Client: The binder covers a mostly loop-built surface of a bacterial 3-oxoacyl-[acyl-carrier-protein] reductase, with charged and aromatic side chains exposed.

Target: MLLEGKVALVTGGARGIGAAIVRVLAREGAAVAINYAHSGEQAKALAQRIVEGGGKALPYAADVRDAEAVRRMIAQIRDDFGRLDAVVNNAIAGRQHGALTEASDEDFRTAFDFGCMAIIHMIRAVRPVMREQGGGRIINIVTELWNLAPEEWSVYMAGKGAMVGISRSLARELGPDNITVNMVAPGWMADEKVDTESEGSKNFARSLPLRRHGSAEEIGNACAFLMSDLASYITGAYIPVTGGRVTQVGL

Starting binder, a 66-residue minibinder with two helices: MTKKEELNALYEKESQLWKERKVISKYLAEQGLEEELEAYEKQFDKDAIETDDKMDEINNIFMAKL

Co-folded model of the target and the binder:
Amino acid sequence: MLLEGKVALVTGGARGIGAAIVRVLAREGAAVAINYAHSGEQAKALAQRIVEGGGKALPYAADVRDAEAVRRMIAQIRDDFGRLDAVVNNAIAGRQHGALTEASDEDFRTAFDFGCMAIIHMIRAVRPVMREQGGGRIINIVTELWNLAPEEWSVYMAGKGAMVGISRSLARELGPDNITVNMVAPGWMADEKVDTESEGSKNFARSLPLRRHGSAEEIGNACAFLMSDLASYITGAYIPVTGGRVTQVGL
Amino acid sequence: MTKKEELNALYEKESQLWKERKVISKYLAEQGLEEELEAYEKQFDKDAIETDDKMDEINNIFMAKL
């Protein structure tokens, strides 16, 4: 198992892509802290399923925009598991799609809060812990839309663009502490809510170089690799997981 | 109602739910009404999850068109 003896936190880990990341990290031997803001029943059920399967997981309530809540959560994870080796920053809420004329100033502020401020709060909280342990892994979930730049997604781009910018800078700044900072940019992935046998999914699959709808677990696989000792020299990287929809070199 | 109109209404609902929670949860906590706070937040979580699921469904439709 790639992650035996490691502890990972996944923000927004109770549903969707976050839950898939949690399942994959646990399958690879990590103890997983499942963060949620309001999906507590889902987080508890996921943790129970992992424990019943012989893994380790616990749920942790925190709004990642609240710096004090993040500090308390990190302290509790360390009390519960003894260490923290990786954080996957996946939590997001608020408007994603909408023309500029439909979006409010608050929509943009919320996107910035999740894409920038939440990441900064998290890094401030985990850096001392990871430094004491001799290193760590920070993985930020961005989006293929950064590369595609579609109309009517500017709110989403504001948050994810901030995340891209700060990831690159902080990868350099955290390097002396042996902490890597990398980005995973998913395409449209199938999670528990997507029927891959639908005509919509089949049409999407035909449009991709790999000719199939990628699974949310494949984002988890990328995260598991980046968390592992195999990724020890990779930092500041932007890794599309898109079935070949994004082939652009660079940002 | 179009998918865009439906999605815009859902974003407004999400925004309103969070604004109300901030006020209501604070009030109940300040008054020491622990059972009422727990019941309120449980119902909020259900409403928020339902709203999120509906938004995800429509966002997926727009993602599929890219």
């Amino acid at each position: 198992m790639l992650l035996e003896g490691k502890v990972a936190l996944v923000t927004g880990g109770a549903r969707g892509i976050g839950a898939a990341i949690v399942r994959v990290l646990a399958r690879e031997g990590a103890a997983v802290a499942i963060n949620y803001a309001h999906s507590g029943e889902q987080a508890k059920a996921l943790a129970q399923r992992i424990v019943e399967g012989g893994g380790k997981a616990l749920p942790y309530a925190a709004d990642v925009r609240d710096a004090e809540a993040v500090r308390r959560m990190i302290a509790q994870i360390r009390d519960d598991f003894g260490r923290l080796d990786a954080v996957v920053n996946n939590a997001i809420a608020g408007r994603q799609h909408g023309a500029l004329t439909e979006a409010s100033d608050e929509d943009f502020r919320t996107a910035f809060d999740f894409g920038c401020m939440a990441i900064i709060h998290m890094i401030r909280a985990v850096r001392p812990v990871m430094r004491e342990q001799g290193g760590g892994r920070i993985i930020n979930i961005v989006t293929e839309l950064w590369n595609l730049a579609p109309e009517e997604w500017s709110v989403y781009m504001a948050g994810k663009g901030a995340m891209v910018g700060i990831s690159r800078s902080l990868a350099r700044e955290l390097g002396p502490d042996n902490i890597t900072v990398n980005m995973v940019a998913p395409g449209w992935m199938a999670d528990e809510k997507v029927d891959t046998e639908s005509e919509g999914s089949k049409n999407f699959a035909r449009s991709l170089p790999l000719r199939r709808h990628g699974s949310a677990e494949e984002i988890g696989n990328a995260c598991a690799f980046l968390m592992s000792d195999l990724a020890s020299y990779i930092t500041g990287a932007y890794i599309p997981v898109t079935g070949g929809r994004v082939t652009q070199v660079g940002l | 109602m179009t998918k865009k109109e439906e999605l815009n209404a859902l974003y407004e609902k999400e925004s309103q739910l969070w604004k109300e929670r901030k006020v209501i949860s604070k009030y109940l906590a300040e008054q020491g009404l622990e059972e009422e706070l727990e019941a309120y937040e449980k119902q909020f979580d259900k409403d928020a999850i339902e709203t999120d699921d509906k938004m995800d469904e429509i966002n997926n439709i727009f993602m599929a068109k890219l």

Consultant: The structures and binding changes I describe are computed, not measured. Each step modifies the running best and is compared with it.

Client: Binder D53 and D56, on helix 2, form salt bridges with target R15, and D53 also with K193. Does D53R+D56K make it stick better?

Consultant: No, predicted binding is far worse, with no reliable bound arrangement. Positive side chains probably repel this positive patch.

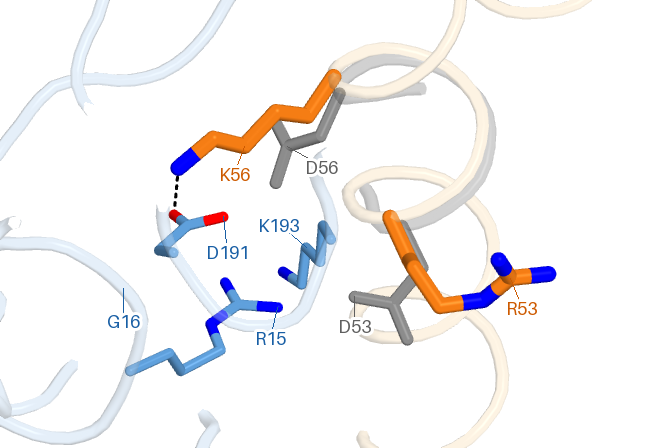
D53R+D56K near target R15 and K193, with old side chains gray, new ones orange and target residues blue. These views use one predicted model apiece and draw its polar contacts as dashes; the text counts only contacts that most of the models share.

Client: On helix 2, D52 hydrogen-bonds to target H38, and N59 grazes target Q96, H97 and W153. Is binding impaired by D52E+N59L?

Consultant: Not at all; it is predicted to improve, making this the running best. E52 keeps H38 and adds a salt bridge to R15, while L59 rests against W153. Longer reach and better nonpolar contact could each contribute.

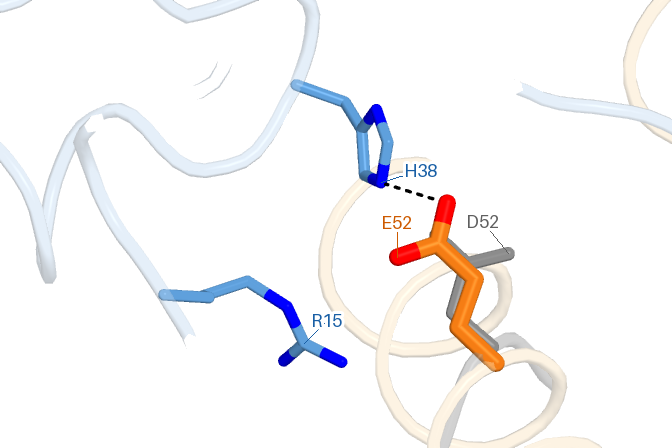
D52E beside target R15 and H38.

Client: L59 lies on target W153, and A64, late in helix 2, on target W188 and G200. Your verdict on L59F+A64R?

Consultant: Unfavourable; computed binding falls sharply. Both keep their partners and F59 adds target Q96, so the contacts don't explain it. The larger side chains may fit poorly.

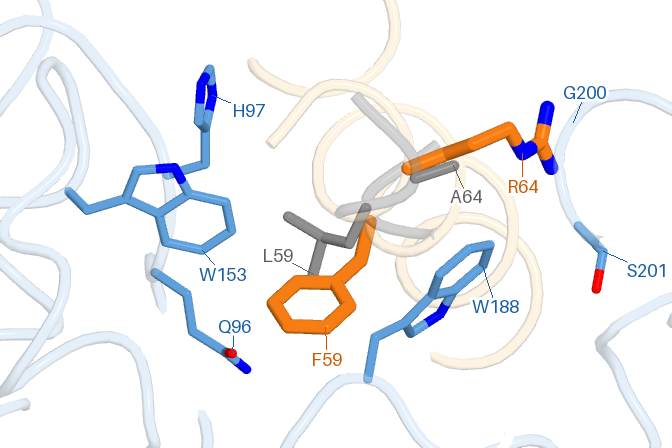
L59F+A64R among target Q96, W153, W188 and G200.

Client: L7 on helix 1 touches target H97, and I49 on helix 2 touches target S39. What do you predict for L7F+I49M?

Consultant: Probably weaker engagement. F7 keeps H97 and M49 shifts to target Q42. Binder Y11 trades its hydrogen bonds to the Q96 and H97 backbone for one to target D107, suggesting that added bulk disturbs the fit.

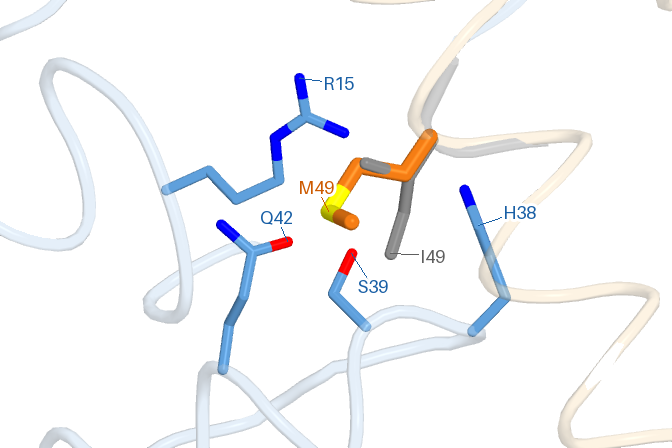
I49M near target H38, S39 and Q42.

Client: Q16 on helix 1 has no lasting target contact, while I49 meets target S39. Is Q16E+I49D beneficial?

Consultant: No, it is inconsequential in the prediction, so the running best stands. E16 stays unengaged, and D49 hydrogen-bonds to target H38 and S39. Those bonds may merely repay the cost of removing water from a carboxylate.

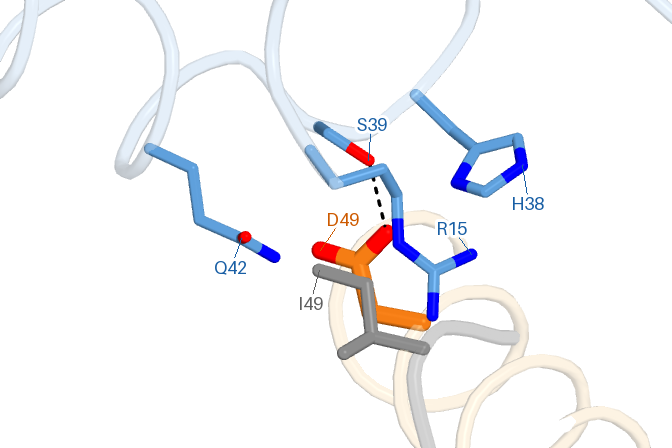
D49, from I49D, with target H38 and S39.

Client: On helix 2, N60 lies against target W188 and hydrogen-bonds to it, and F62 touches target H97. Does N60S+F62W tighten binding?

Consultant: No, predicted binding stays roughly where it was. S60 still touches W188 without the hydrogen bond, and W62 keeps H97. That bond may be dispensable, or other contact shifts may offset its loss.

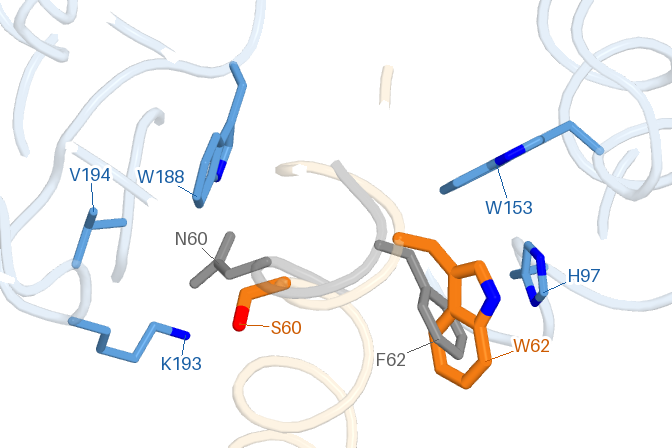
N60S+F62W beside target W188 and H97.

Client: A48 on helix 2 touches target H38, and E52 engages both H38 and R15. Does A48L+E52I impair binding?

Consultant: No, it is preserved in the model, without displacing the running best. I52 only skims R15, but L48 contacts H38, and binder D45 gains a hydrogen bond there. These may compensate for the lost salt bridge.

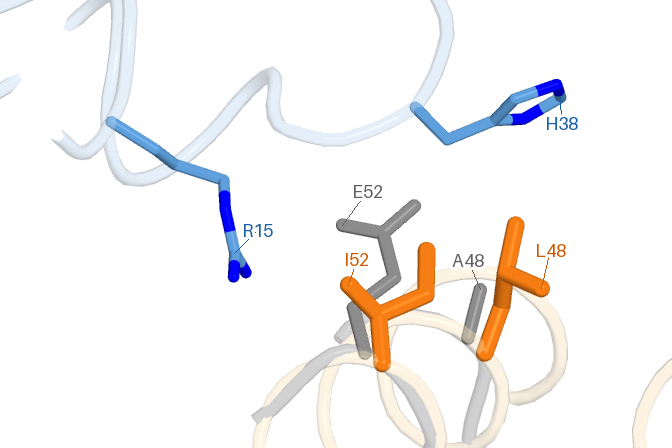
A48L+E52I near target H38 and R15.

Client: With L7 against target H97 and E52 bridging to R15 and bonding to H38, how do you judge L7T+E52A?

Consultant: Unfavourable; predicted binding drops steeply. T7 loses H97, and A52 scarcely reaches either partner. Since I52 was tolerated alongside L48, I suspect the loss at position 7, or shortening both side chains together.

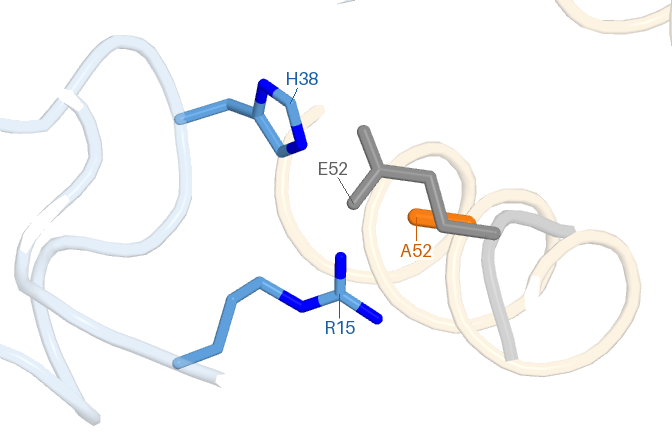
E52A with target R15 and H38.

Client: K4 on helix 1 pairs with target E152. The terminal L66 touches target L145 and P150, its backbone bonding to R245. What follows from K4R+L66W?

Consultant: Probably no change in engagement, so neither is kept. R4 bridges to target E102 and E152, and W66 adds target L148. However, the R245 hydrogen bond disappears and binder M63 leaves L145, so gains and losses may cancel.

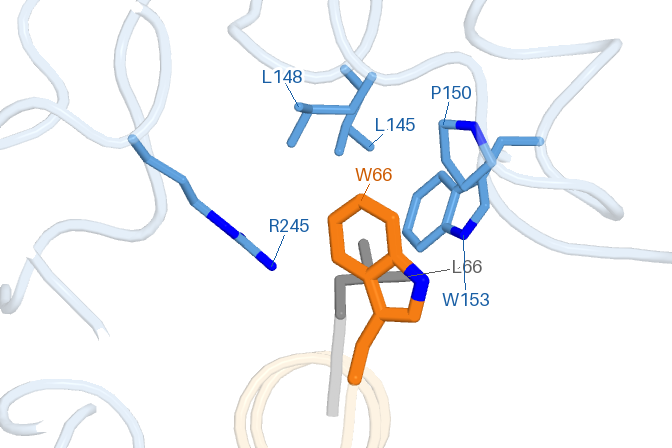
L66W among target L145, L148, P150 and R245.

Client: N8 on helix 1 hydrogen-bonds to target R95, and F62 rests on target H97. Can N8Y+F62N be regarded as beneficial?

Consultant: No, it is strongly detrimental in the prediction. Y8 lies against target R95, G98 and E102 without that bond, and N62 hardly meets H97. Either loss could matter; the tolerance of W62 is consistent with H97 preferring a large neighbour.

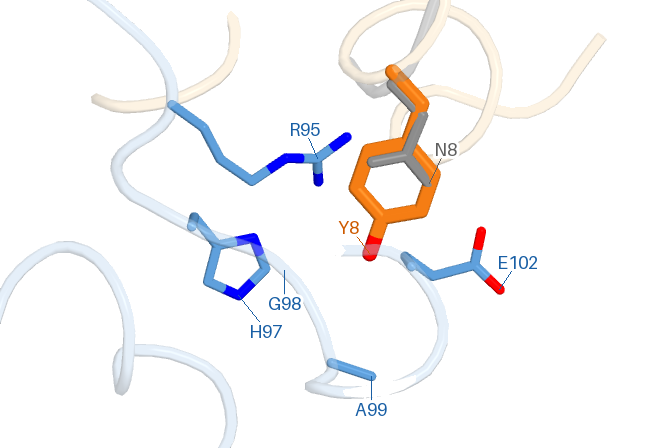
N8Y near target R95, G98 and E102.

Client: K4 pairs with target E152, and E14 on helix 1 brushes target G94. Does K4R+E14Q improve binding?

Consultant: No, computed binding is about level, and the running best remains. R4 again reaches E102 and E152, while Q14 only grazes G94 and R95. Arginine seems to do lysine's job without a clear advantage.

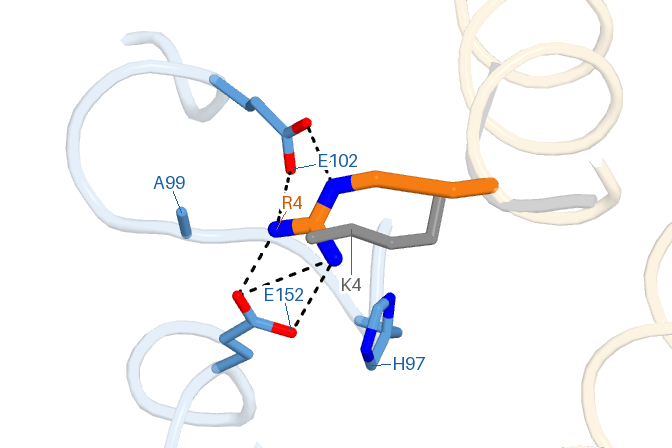
K4R beside target E102 and E152.

Client: K4 has its salt bridge to target E152, and D56 here lies against target K193. Is binding impaired by K4F+D56G?

Consultant: Yes, it is predicted to suffer. F4 contacts target H97 instead, and G56 has no stable partner. Both lose charges that complement the target, and glycine may also loosen the helix.

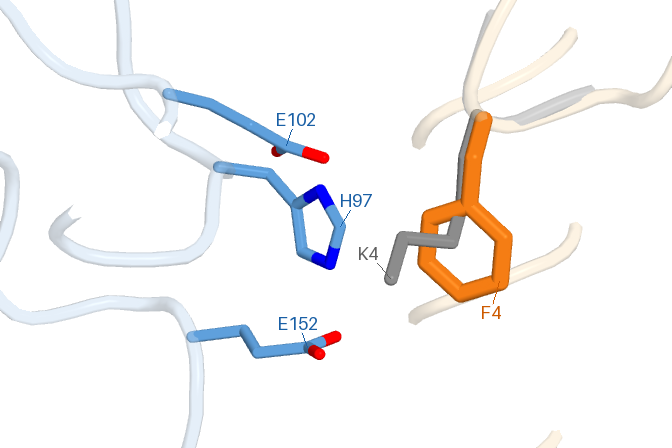
K4F near target H97, E102 and E152.

Client: On helix 2, F44 only skims target H38, and I49 touches target S39. What is your verdict on F44A+I49V?

Consultant: Favourable; predicted binding rises, giving a new running best. A44 makes no contact, while V49 touches H38 and S39. Binder R21 and D45 now hydrogen-bond to H38, as E52 lets go of it. Less bulk may let H38 settle better, though neither substitution can be credited alone.

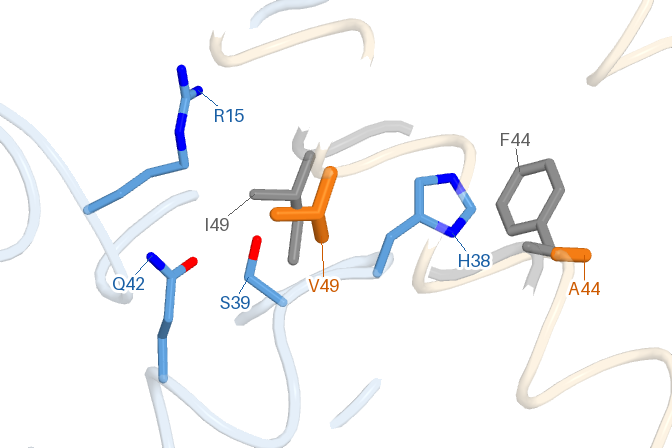
F44A+I49V near target H38 and S39.

Client: On helix 1, Y11 lies against target G94 and R95 and hydrogen-bonds to the Q96 and H97 backbone, while R21 bonds to target H38. What do you expect from Y11F+R21Y?

Consultant: Probably weaker engagement. F11 touches G94, R95 and H97 but lacks the hydroxyl for those bonds, and Y21 touches H38 without bonding. Losing polar anchors at either site could account for it.

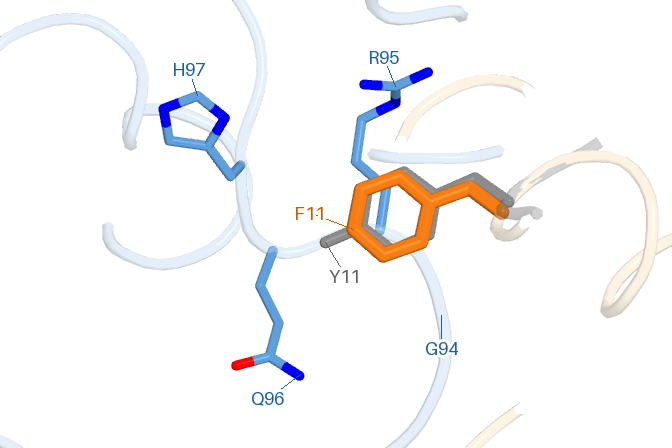
Y11F with target G94, R95, Q96 and H97.

Client: Y11 holds that same target backbone, and E52 pairs with target R15. Is Y11F+E52F beneficial?

Consultant: No, it is modelled as detrimental. F11 again lacks the hydrogen bonds, and F52 lies against R15 and H38 with no salt bridge. The recurring decline points to the hydroxyl, although Y11F never appears alone.

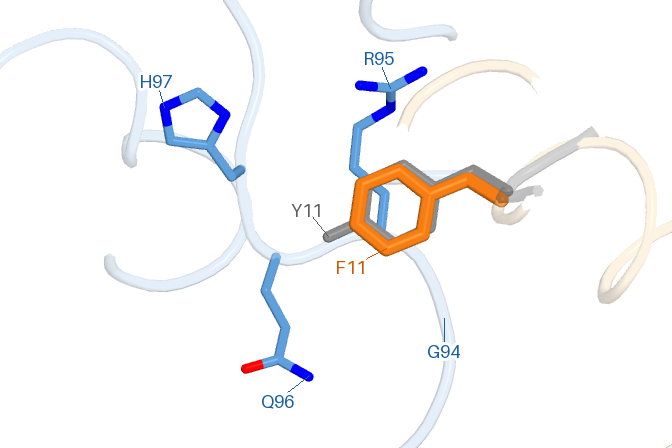
Y11F beside the target stretch from G94 to H97.

Client: L7 rests on target H97, and D56 pairs with target R15. Does L7P+D56L make the binder stick better?

Consultant: No, predicted binding is much worse. P7 loses H97, and L56 hardly reaches R15. Binder K4 also loses its salt bridges, and N8 its bond to target E102, suggesting that proline distorts the start of helix 1.

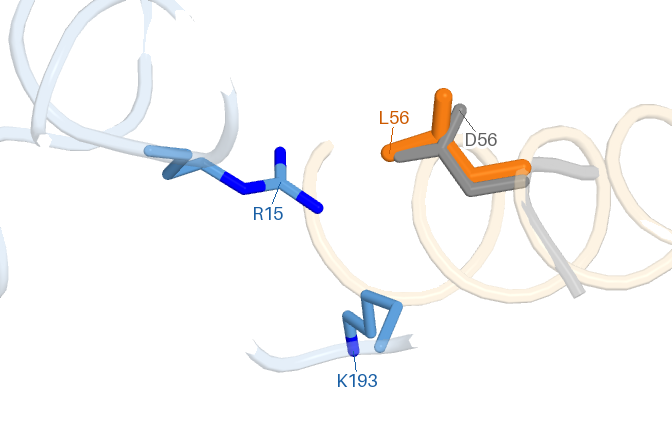
D56L near target R15 and K193.

Client: Which design is best overall, and what does this target want?

Consultant: The best carries D52E+N59L and F44A+I49V. It has a confidently modelled interface and is predicted to bind far better than the start.

Final binder: MTKKEELNALYEKESQLWKERKVISKYLAEQGLEEELEAYEKQADKDAVETEDKMDEILNIFMAKL

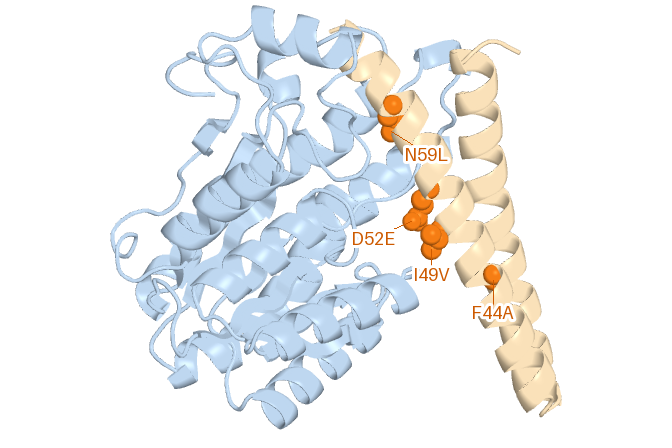
The final complex, target pale blue and binder pale orange, with side chains that differ from the start as orange spheres.

Consultant: Substitutions came in pairs, so individual preferences are inferences. On helix 1, the predictions favor a positive residue at 4 for target E102 and E152, leucine at 7 against H97, asparagine at 8 for R95, and tyrosine at 11 for the loop backbone.

On helix 2, they favor acids at 53 and 56 facing target R15 and K193, with glutamate at 52 compatible but apparently replaceable. Target H38 suits compact side chains at 44 and 49, with hydrogen bonds from binder R21 and D45. Binder L59, M63, A64 and L66 cover the nonpolar patch of target L145, P150, W153 and W188, and an aromatic at 62 suits H97.

Avoid positive charges facing R15 and K193, proline or glycine at helical contact positions, losing the Y11 hydroxyl, and enlarging 59 and 64 together.